Biochemist: The target is a NUDIX domain-containing protein from Neptunomonas concharum, with this sequence: MLYKKRRFFVKKRLNSTKSFVVGFLFNPSLTHVVLIEKNKPLWQKGRLNGLGGLVNDGESISNAISREVFEESGVMLPPQLWSQFHKTTNKDDKIVHYFFAVSSLANKAKSNEKEKVSLVSINQLPSNCLHDIKKLIMLAMGRMDCTSI

The starting antibody Fv, numbered sequentially along each chain, is: VH: EVQLQESGPSLVKPSQTLSLTCSVTGDSFSSGIWSWIRKFPGNKLEYMGYILSSGSTYYHPSLKSRISITRDTSKNQHYLQLSSVTTEDTATYYCANYFMEYWGEGTLVTVSA VL: DIVLTQSPATLSVTPGDSVSLSCRASQSIEFNIHWYQQKSHESPRLLIKYAKYRASGIPSRFSGSGSGTDFTLSINSVETEDFGMYFCQQYVDKPFTFGGGTKLEIK

Predicted structure:
């Protein structure tokens, strides 16, 4: 029994952090944002989120967001265009890094895989957005005002 | 750190299928995005297509009826097949990552009777 | 298709000269232009990504500039190893396209 408790502690700590990236790509007029309708994981199925996914081993988070956005939307943006504005950490040591970018290439975004990608009006967000998407969009736009001044 | 090497026949007869293998060494093959590019005589480059980590593909519209890009993650290889070749398909063929930061050495394929 | 037009087709220079190579896009590609060098019997080598960022290991004599439709690759003080072909390339719209190239040759 004592060995199992010690092994469980070590294995639990070794089952460690997964990092995810989520990016919000805005058009230059800041009226629209690119969102994706998720098929996975199950709790996101049918919900709109920013573009993103799992950070690969040995990959920087900036390279990860650039790669995921290309994979999902066909839009290629440099890692340097993506600005981190938020991060969440949950009890399971999952980290989500949130980025924004502004580019006219938002108008070129379209489904590049099975998940539907669309350019969505910020003032008319669909009811199927994840519950925190409006809050994250507003946070990103607030951070743009600071960097643009 | 990623290295790519093309292999396959250097001579193919008209109407046959050109088949090339790209062997990838280094990290992250299963999560990589892999491309095929060719260079014609006269220095014209053509981006032929890619395969995503998901297995989804993109093909140049002029090749779409004749091209197939596939992968085998257990072998760290991806493959180009181009059917119904003509002498106009004579080119040096390269594999690369999708951003073309890493290129193979290239292989000249001649289509000749 | 987005057409990339490179000029001049050939540029003859003496080592030590500074040169500029032009790439013009048929429509705005913002900053999504990438420059490659190809020497005889070698694979293409990425020089500049996203108009202005040097790839890893590229000497500082290479620089890129421009946005929208007009882009420039600059080589400050050309060295003998710099002679060869230079291509621009875009990833904005499919099919992804290359320019026709500029040959940099010794005068």

Structural biologist: Every structure and outcome here is computed, not measured.

Biochemist: The first candidate changes VH serine 31 to leucine, VH serine 54 to isoleucine and VL tyrosine 50 to lysine.

Structural biologist: Predicted binding is far weaker, with no reliable pose. In the parent, which stays, the serines hydrogen-bond to target Asn56 and Glu113, and the tyrosine rests on target Met76, Leu77 and Pro78. The replacements seem ill suited to those jobs.

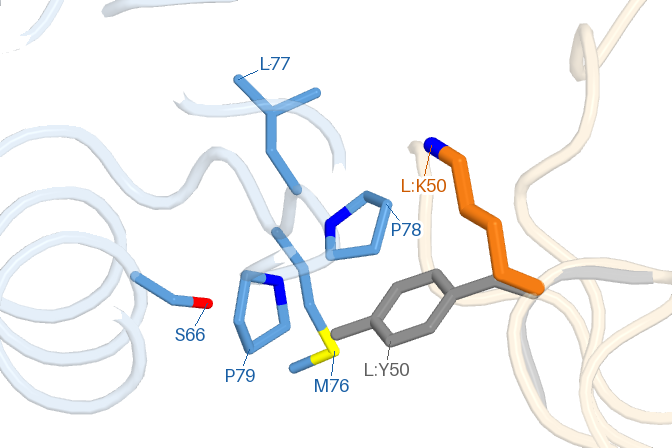
VL tyrosine 50 to lysine, overlaid on the parent's pose near target Met76 and Pro78, with the old side chain gray, the new orange and the target blue. Dashes in these pictures mark polar contacts in a single prediction; the discussion ignores those that don't recur across predictions.

Biochemist: What about VH leucine 52 to asparagine with VH tyrosine 98 to phenylalanine?

Structural biologist: That is a poorer predicted binder. VH Asn52 trades packing on target Glu113 for a hydrogen bond, while VH Phe98 still meets target Phe70 and Met76. The contacts offer no clear explanation.

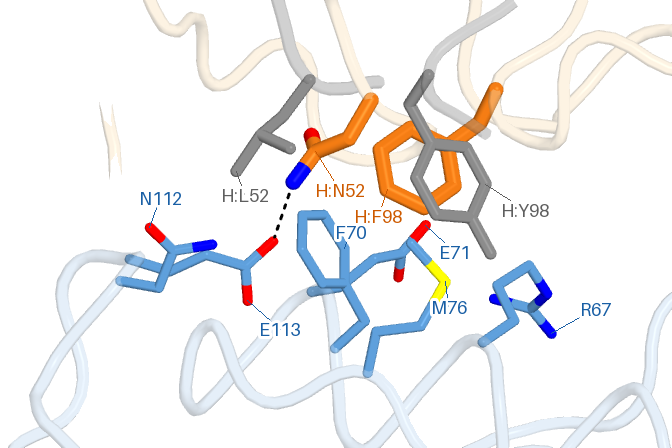
VH leucine 52 to asparagine and tyrosine 98 to phenylalanine, near target Phe70, Met76 and Glu113.

Biochemist: And VH tyrosine 98 to isoleucine, VL valine 92 to tyrosine and VL aspartate 93 to lysine?

Structural biologist: They are computed to be highly unfavorable. VH Ile98 misses target Met76, and reversing the charge at VL 93 removes a salt bridge to target Lys108. VL Tyr92 keeps the valine's partners.

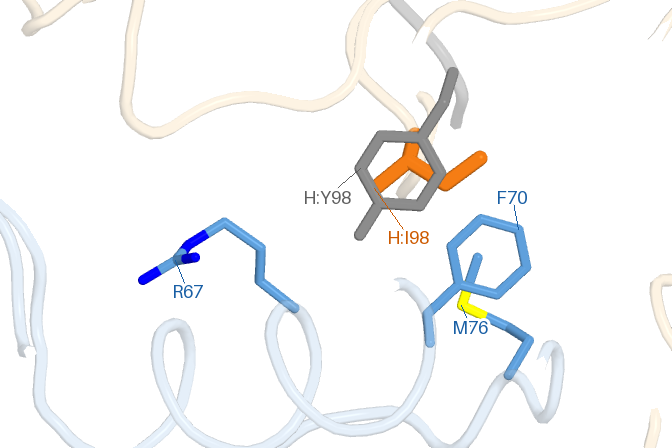
VH tyrosine 98 to isoleucine, beside target Arg67, Phe70 and Met76.

Biochemist: Next come VH serine 53 to threonine, VL asparagine 32 to leucine and VL valine 92 to isoleucine.

Structural biologist: This is a better predicted binder and becomes the parent. VH Thr53 hydrogen-bonds to target Glu71, which the serine only grazed. VL Leu32 swaps a hydrogen bond to target Met76's backbone for packing against Met76 and Leu105, and VL Ile92 stays on target Leu105 and Lys108. Covering that hydrophobic patch may help, though no change is isolated.

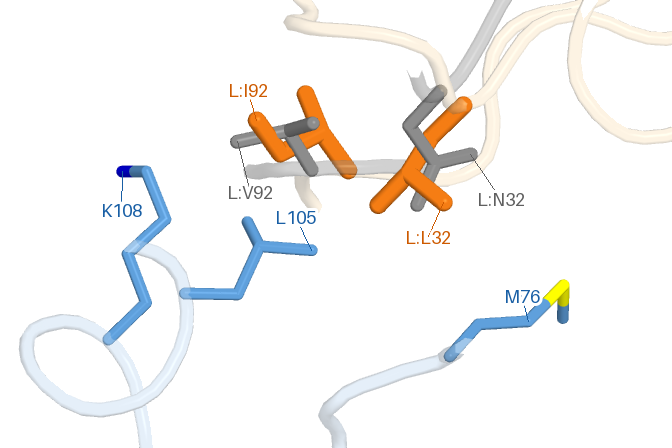
VL asparagine 32 to leucine and valine 92 to isoleucine, near target Met76, Leu105 and Lys108.

Biochemist: What if VL takes tyrosine 50 to lysine, isoleucine 92 to tyrosine and aspartate 93 to asparagine?

Structural biologist: Predicted binding is much weaker, and the pose is uncertain. VL Lys50 again replaces a ring lying along target Met76 to Pro79, and VL Asn93 lacks the charge that paired with target Lys108. Either could matter.

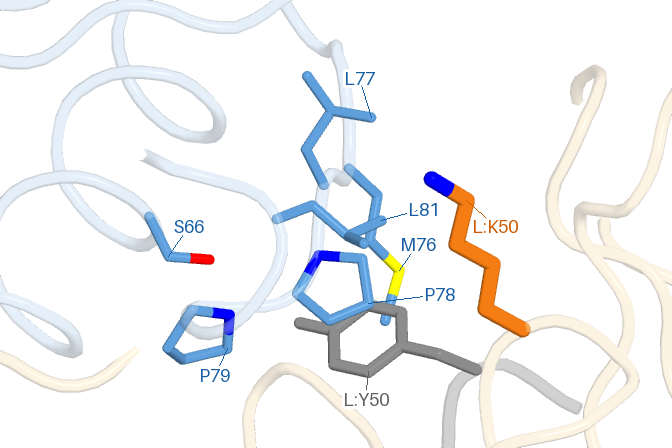
VL tyrosine 50 to lysine, near target Met76, Leu77, Pro78 and Pro79.

Biochemist: How about VH tyrosine 98 to phenylalanine with VL tyrosine 91 to serine?

Structural biologist: The pair is predicted to improve binding and is carried forward. Both positions still touch target Met76, and VH Phe98 keeps target Phe70 but loses Arg67. The contacts don't explain the gain, and since this phenylalanine also appeared in a poorer candidate, context may matter.

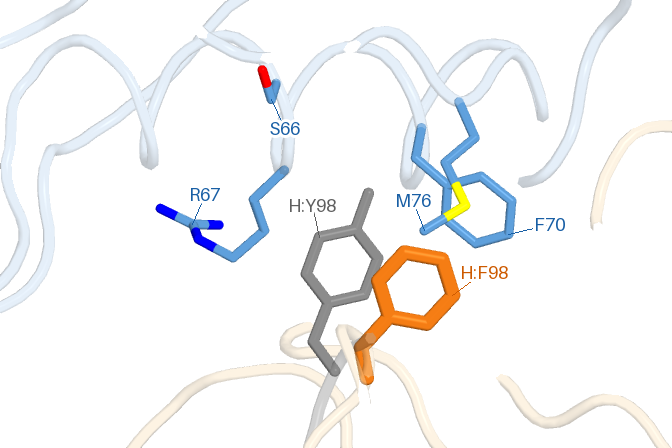
VH tyrosine 98 to phenylalanine, beside target Arg67, Phe70 and Met76.

Biochemist: Now VH isoleucine 33 to threonine, VH serine 54 to glutamine and VL leucine 32 to alanine.

Structural biologist: These are predicted to impair binding severely. VH Thr33 exchanges packing on target Arg67, Phe70 and Glu71 for a hydrogen bond to Glu71. VH Gln54 hardly reaches target Glu113, VL Ala32 leaves target Leu105, and the Lys108 salt bridge disappears. Lost hydrophobic bulk plausibly contributes.

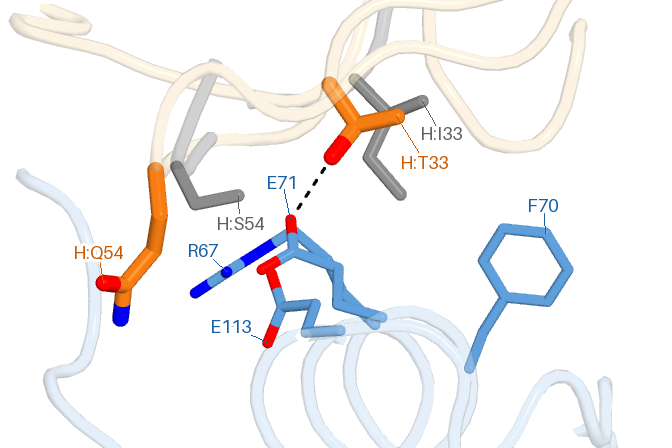
VH isoleucine 33 to threonine and serine 54 to glutamine, near target Phe70, Glu71 and Glu113.

Biochemist: And VH leucine 52 to aspartate with VL leucine 32 to methionine?

Structural biologist: That is a far poorer predicted binder, without a dependable pose. VH Leu52 lies against target Glu71 and Glu113, which would probably repel an aspartate. The methionine's effect near target Leu105 can't be separated out.

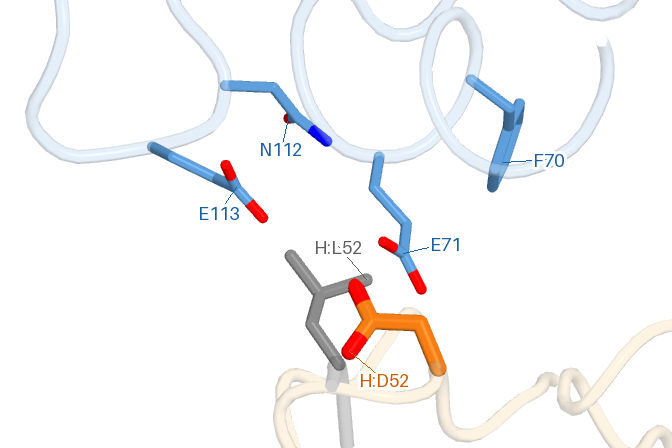
VH leucine 52 to aspartate, near target Glu71 and Glu113.

Biochemist: What about reverting VH threonine 53 to serine, VH phenylalanine 98 to tyrosine and VL serine 91 to tyrosine?

Structural biologist: Predicted binding is weaker, so the parent stands. The contacts don't show why: VH Tyr98 regains target Arg67, VL Tyr91 keeps target Met76, and VH Ser53 makes the same hydrogen bonds to target Glu71. Those bonds evidently don't require threonine.

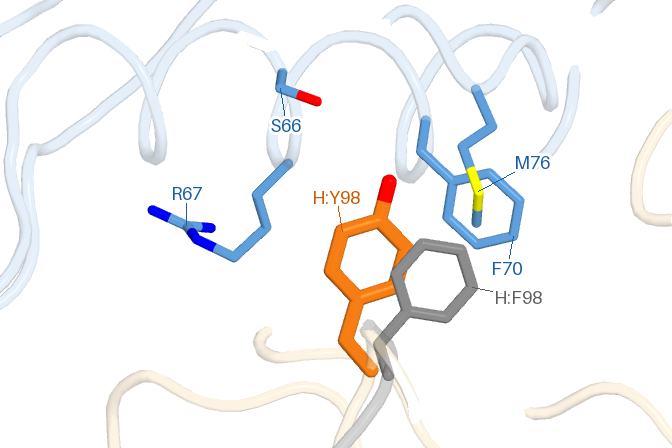
VH phenylalanine 98 to tyrosine, beside target Arg67, Phe70 and Met76.

Biochemist: Then VH tyrosine 50 to glycine and VH serine 54 to aspartate?

Structural biologist: They are computed to be strongly unfavorable. Glycine gives up the tyrosine's packing on target Phe70 and hydrogen bond to Asn112. VH Asp54 switches from target Glu113 to a salt bridge with Lys114, but VL loses its links to target Lys108 and Asn112.

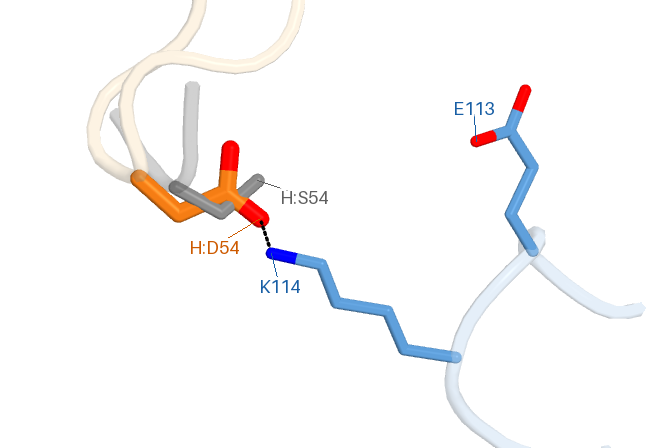
VH serine 54 to aspartate, near target Glu113 and Lys114.

Biochemist: Consider VH glycine 32 to aspartate, VH serine 54 to arginine and VL tyrosine 53 to threonine.

Structural biologist: Predicted binding is stronger, making this the new parent. Where serine offered a hydrogen bond, VH Arg54 forms salt bridges with target Glu68, Glu71, Glu72 and Glu113. That charge match is the likeliest reason, though untested alone. VH 32 remains peripheral, and VL Thr53 lets go of target Gln80.

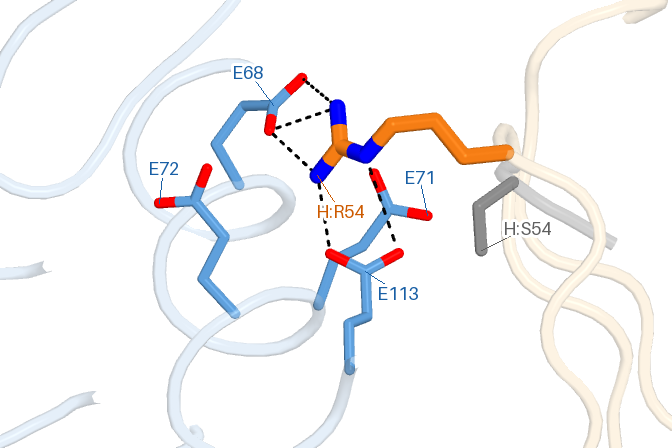
VH serine 54 to arginine, among target Glu68, Glu71, Glu72 and Glu113.

Biochemist: What of VH tyrosine 50 to glutamate, VL phenylalanine 31 to serine and VL serine 91 to arginine?

Structural biologist: Predicted binding is about unchanged, so the parent stays. VH Glu50 keeps target Phe70 but not Asn112, VL Ser31 leaves target Pro78 and Leu105, and VL Arg91 only brushes target Met76. New packing by VL Leu32 and Tyr50 on target Pro78 and Pro79 may compensate.

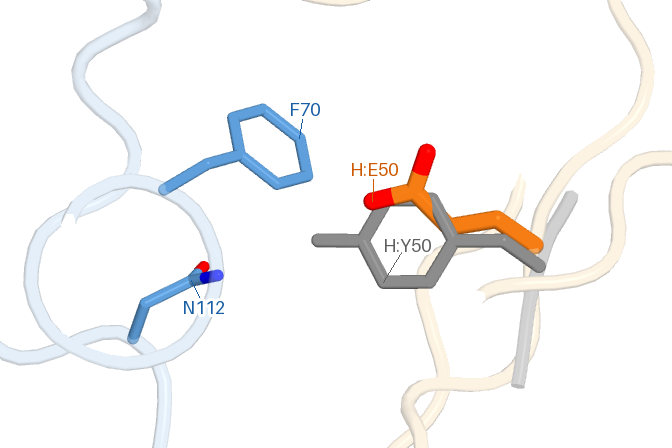
VH tyrosine 50 to glutamate, beside target Phe70 and Asn112.

Biochemist: And VH threonine 53 to glutamate, VL glutamate 30 to aspartate and VL phenylalanine 96 to tryptophan?

Structural biologist: The set is predicted to impair binding greatly. VH Glu53 gains a salt bridge to target Arg67 but sits close to Glu68 and Glu71, suggesting repulsion. The shorter VL Asp30 loses its hydrogen bond to target Ser104, while VL Trp96 keeps target Phe70 and adds Met76.

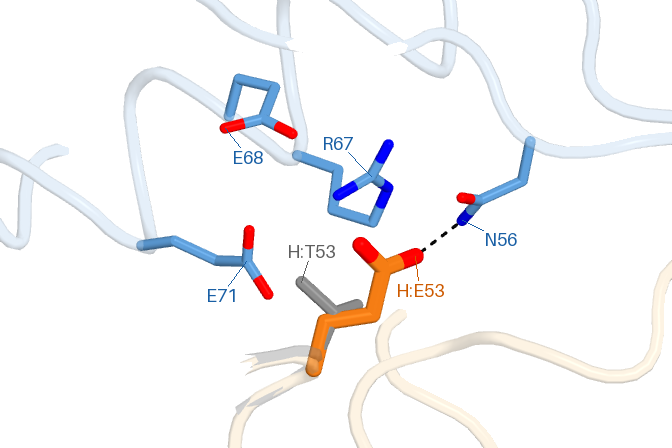
VH threonine 53 to glutamate, near target Arg67, Glu68 and Glu71.

Biochemist: How do VH serine 56 to isoleucine and VL leucine 32 to phenylalanine fare?

Structural biologist: They give a much poorer predicted binder. VH 56 stays marginal. VL Phe32 contacts target Leu77 instead of Met76, and VL Glu30 and Phe31 lose target Leu105, perhaps displaced by the larger ring.

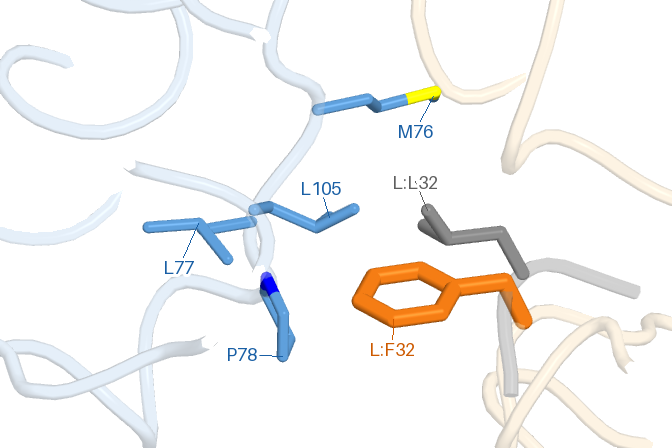
VL leucine 32 to phenylalanine, near target Met76, Leu77 and Leu105.

Biochemist: Which design comes out best?

Structural biologist: The parent that introduced VH Arg54, a far better predicted binder than the start. It also carries VH Asp32, Thr53 and Phe98, and VL Leu32, Thr53, Ser91 and Ile92: VH: EVQLQESGPSLVKPSQTLSLTCSVTGDSFSSDIWSWIRKFPGNKLEYMGYILTRGSTYYHPSLKSRISITRDTSKNQHYLQLSSVTTEDTATYYCANFFMEYWGEGTLVTVSA VL: DIVLTQSPATLSVTPGDSVSLSCRASQSIEFLIHWYQQKSHESPRLLIKYAKTRASGIPSRFSGSGSGTDFTLSINSVETEDFGMYFCQQSIDKPFTFGGGTKLEIK

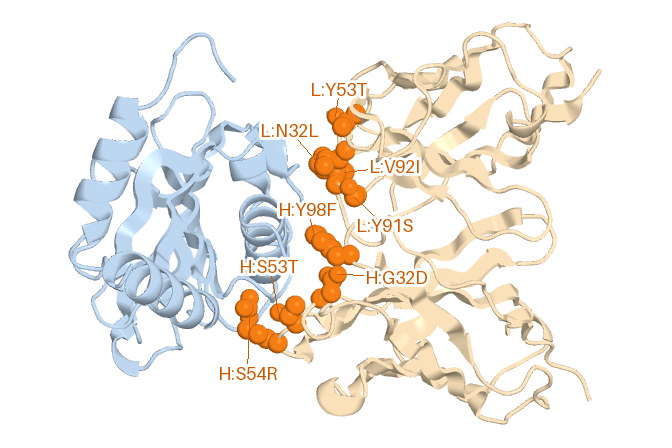
The final complex, with the target pale blue, the binder pale orange and side chains differing from the start as orange spheres.

Biochemist: So what does this target want?

Structural biologist: The predictions favor hydrophobic cover of target Phe70, Met76, Pro78 and Leu105, through aromatics at VH 98 and VL 50 and aliphatics at VH 33, VL 32 and VL 92. They favor VH Arg54, beside Leu52 and Thr53, for the target's glutamate cluster, and VL Asp93 for target Lys108. The tyrosine at VH 50 and phenylalanine at VL 31 appear more negotiable.

They disfavor acids at VH 52 to 54, lysine at VL 50, losing the negative charge at VL 93, and alanine, methionine or phenylalanine in place of VL Leu32. Since every candidate combines changes, each preference remains an inference.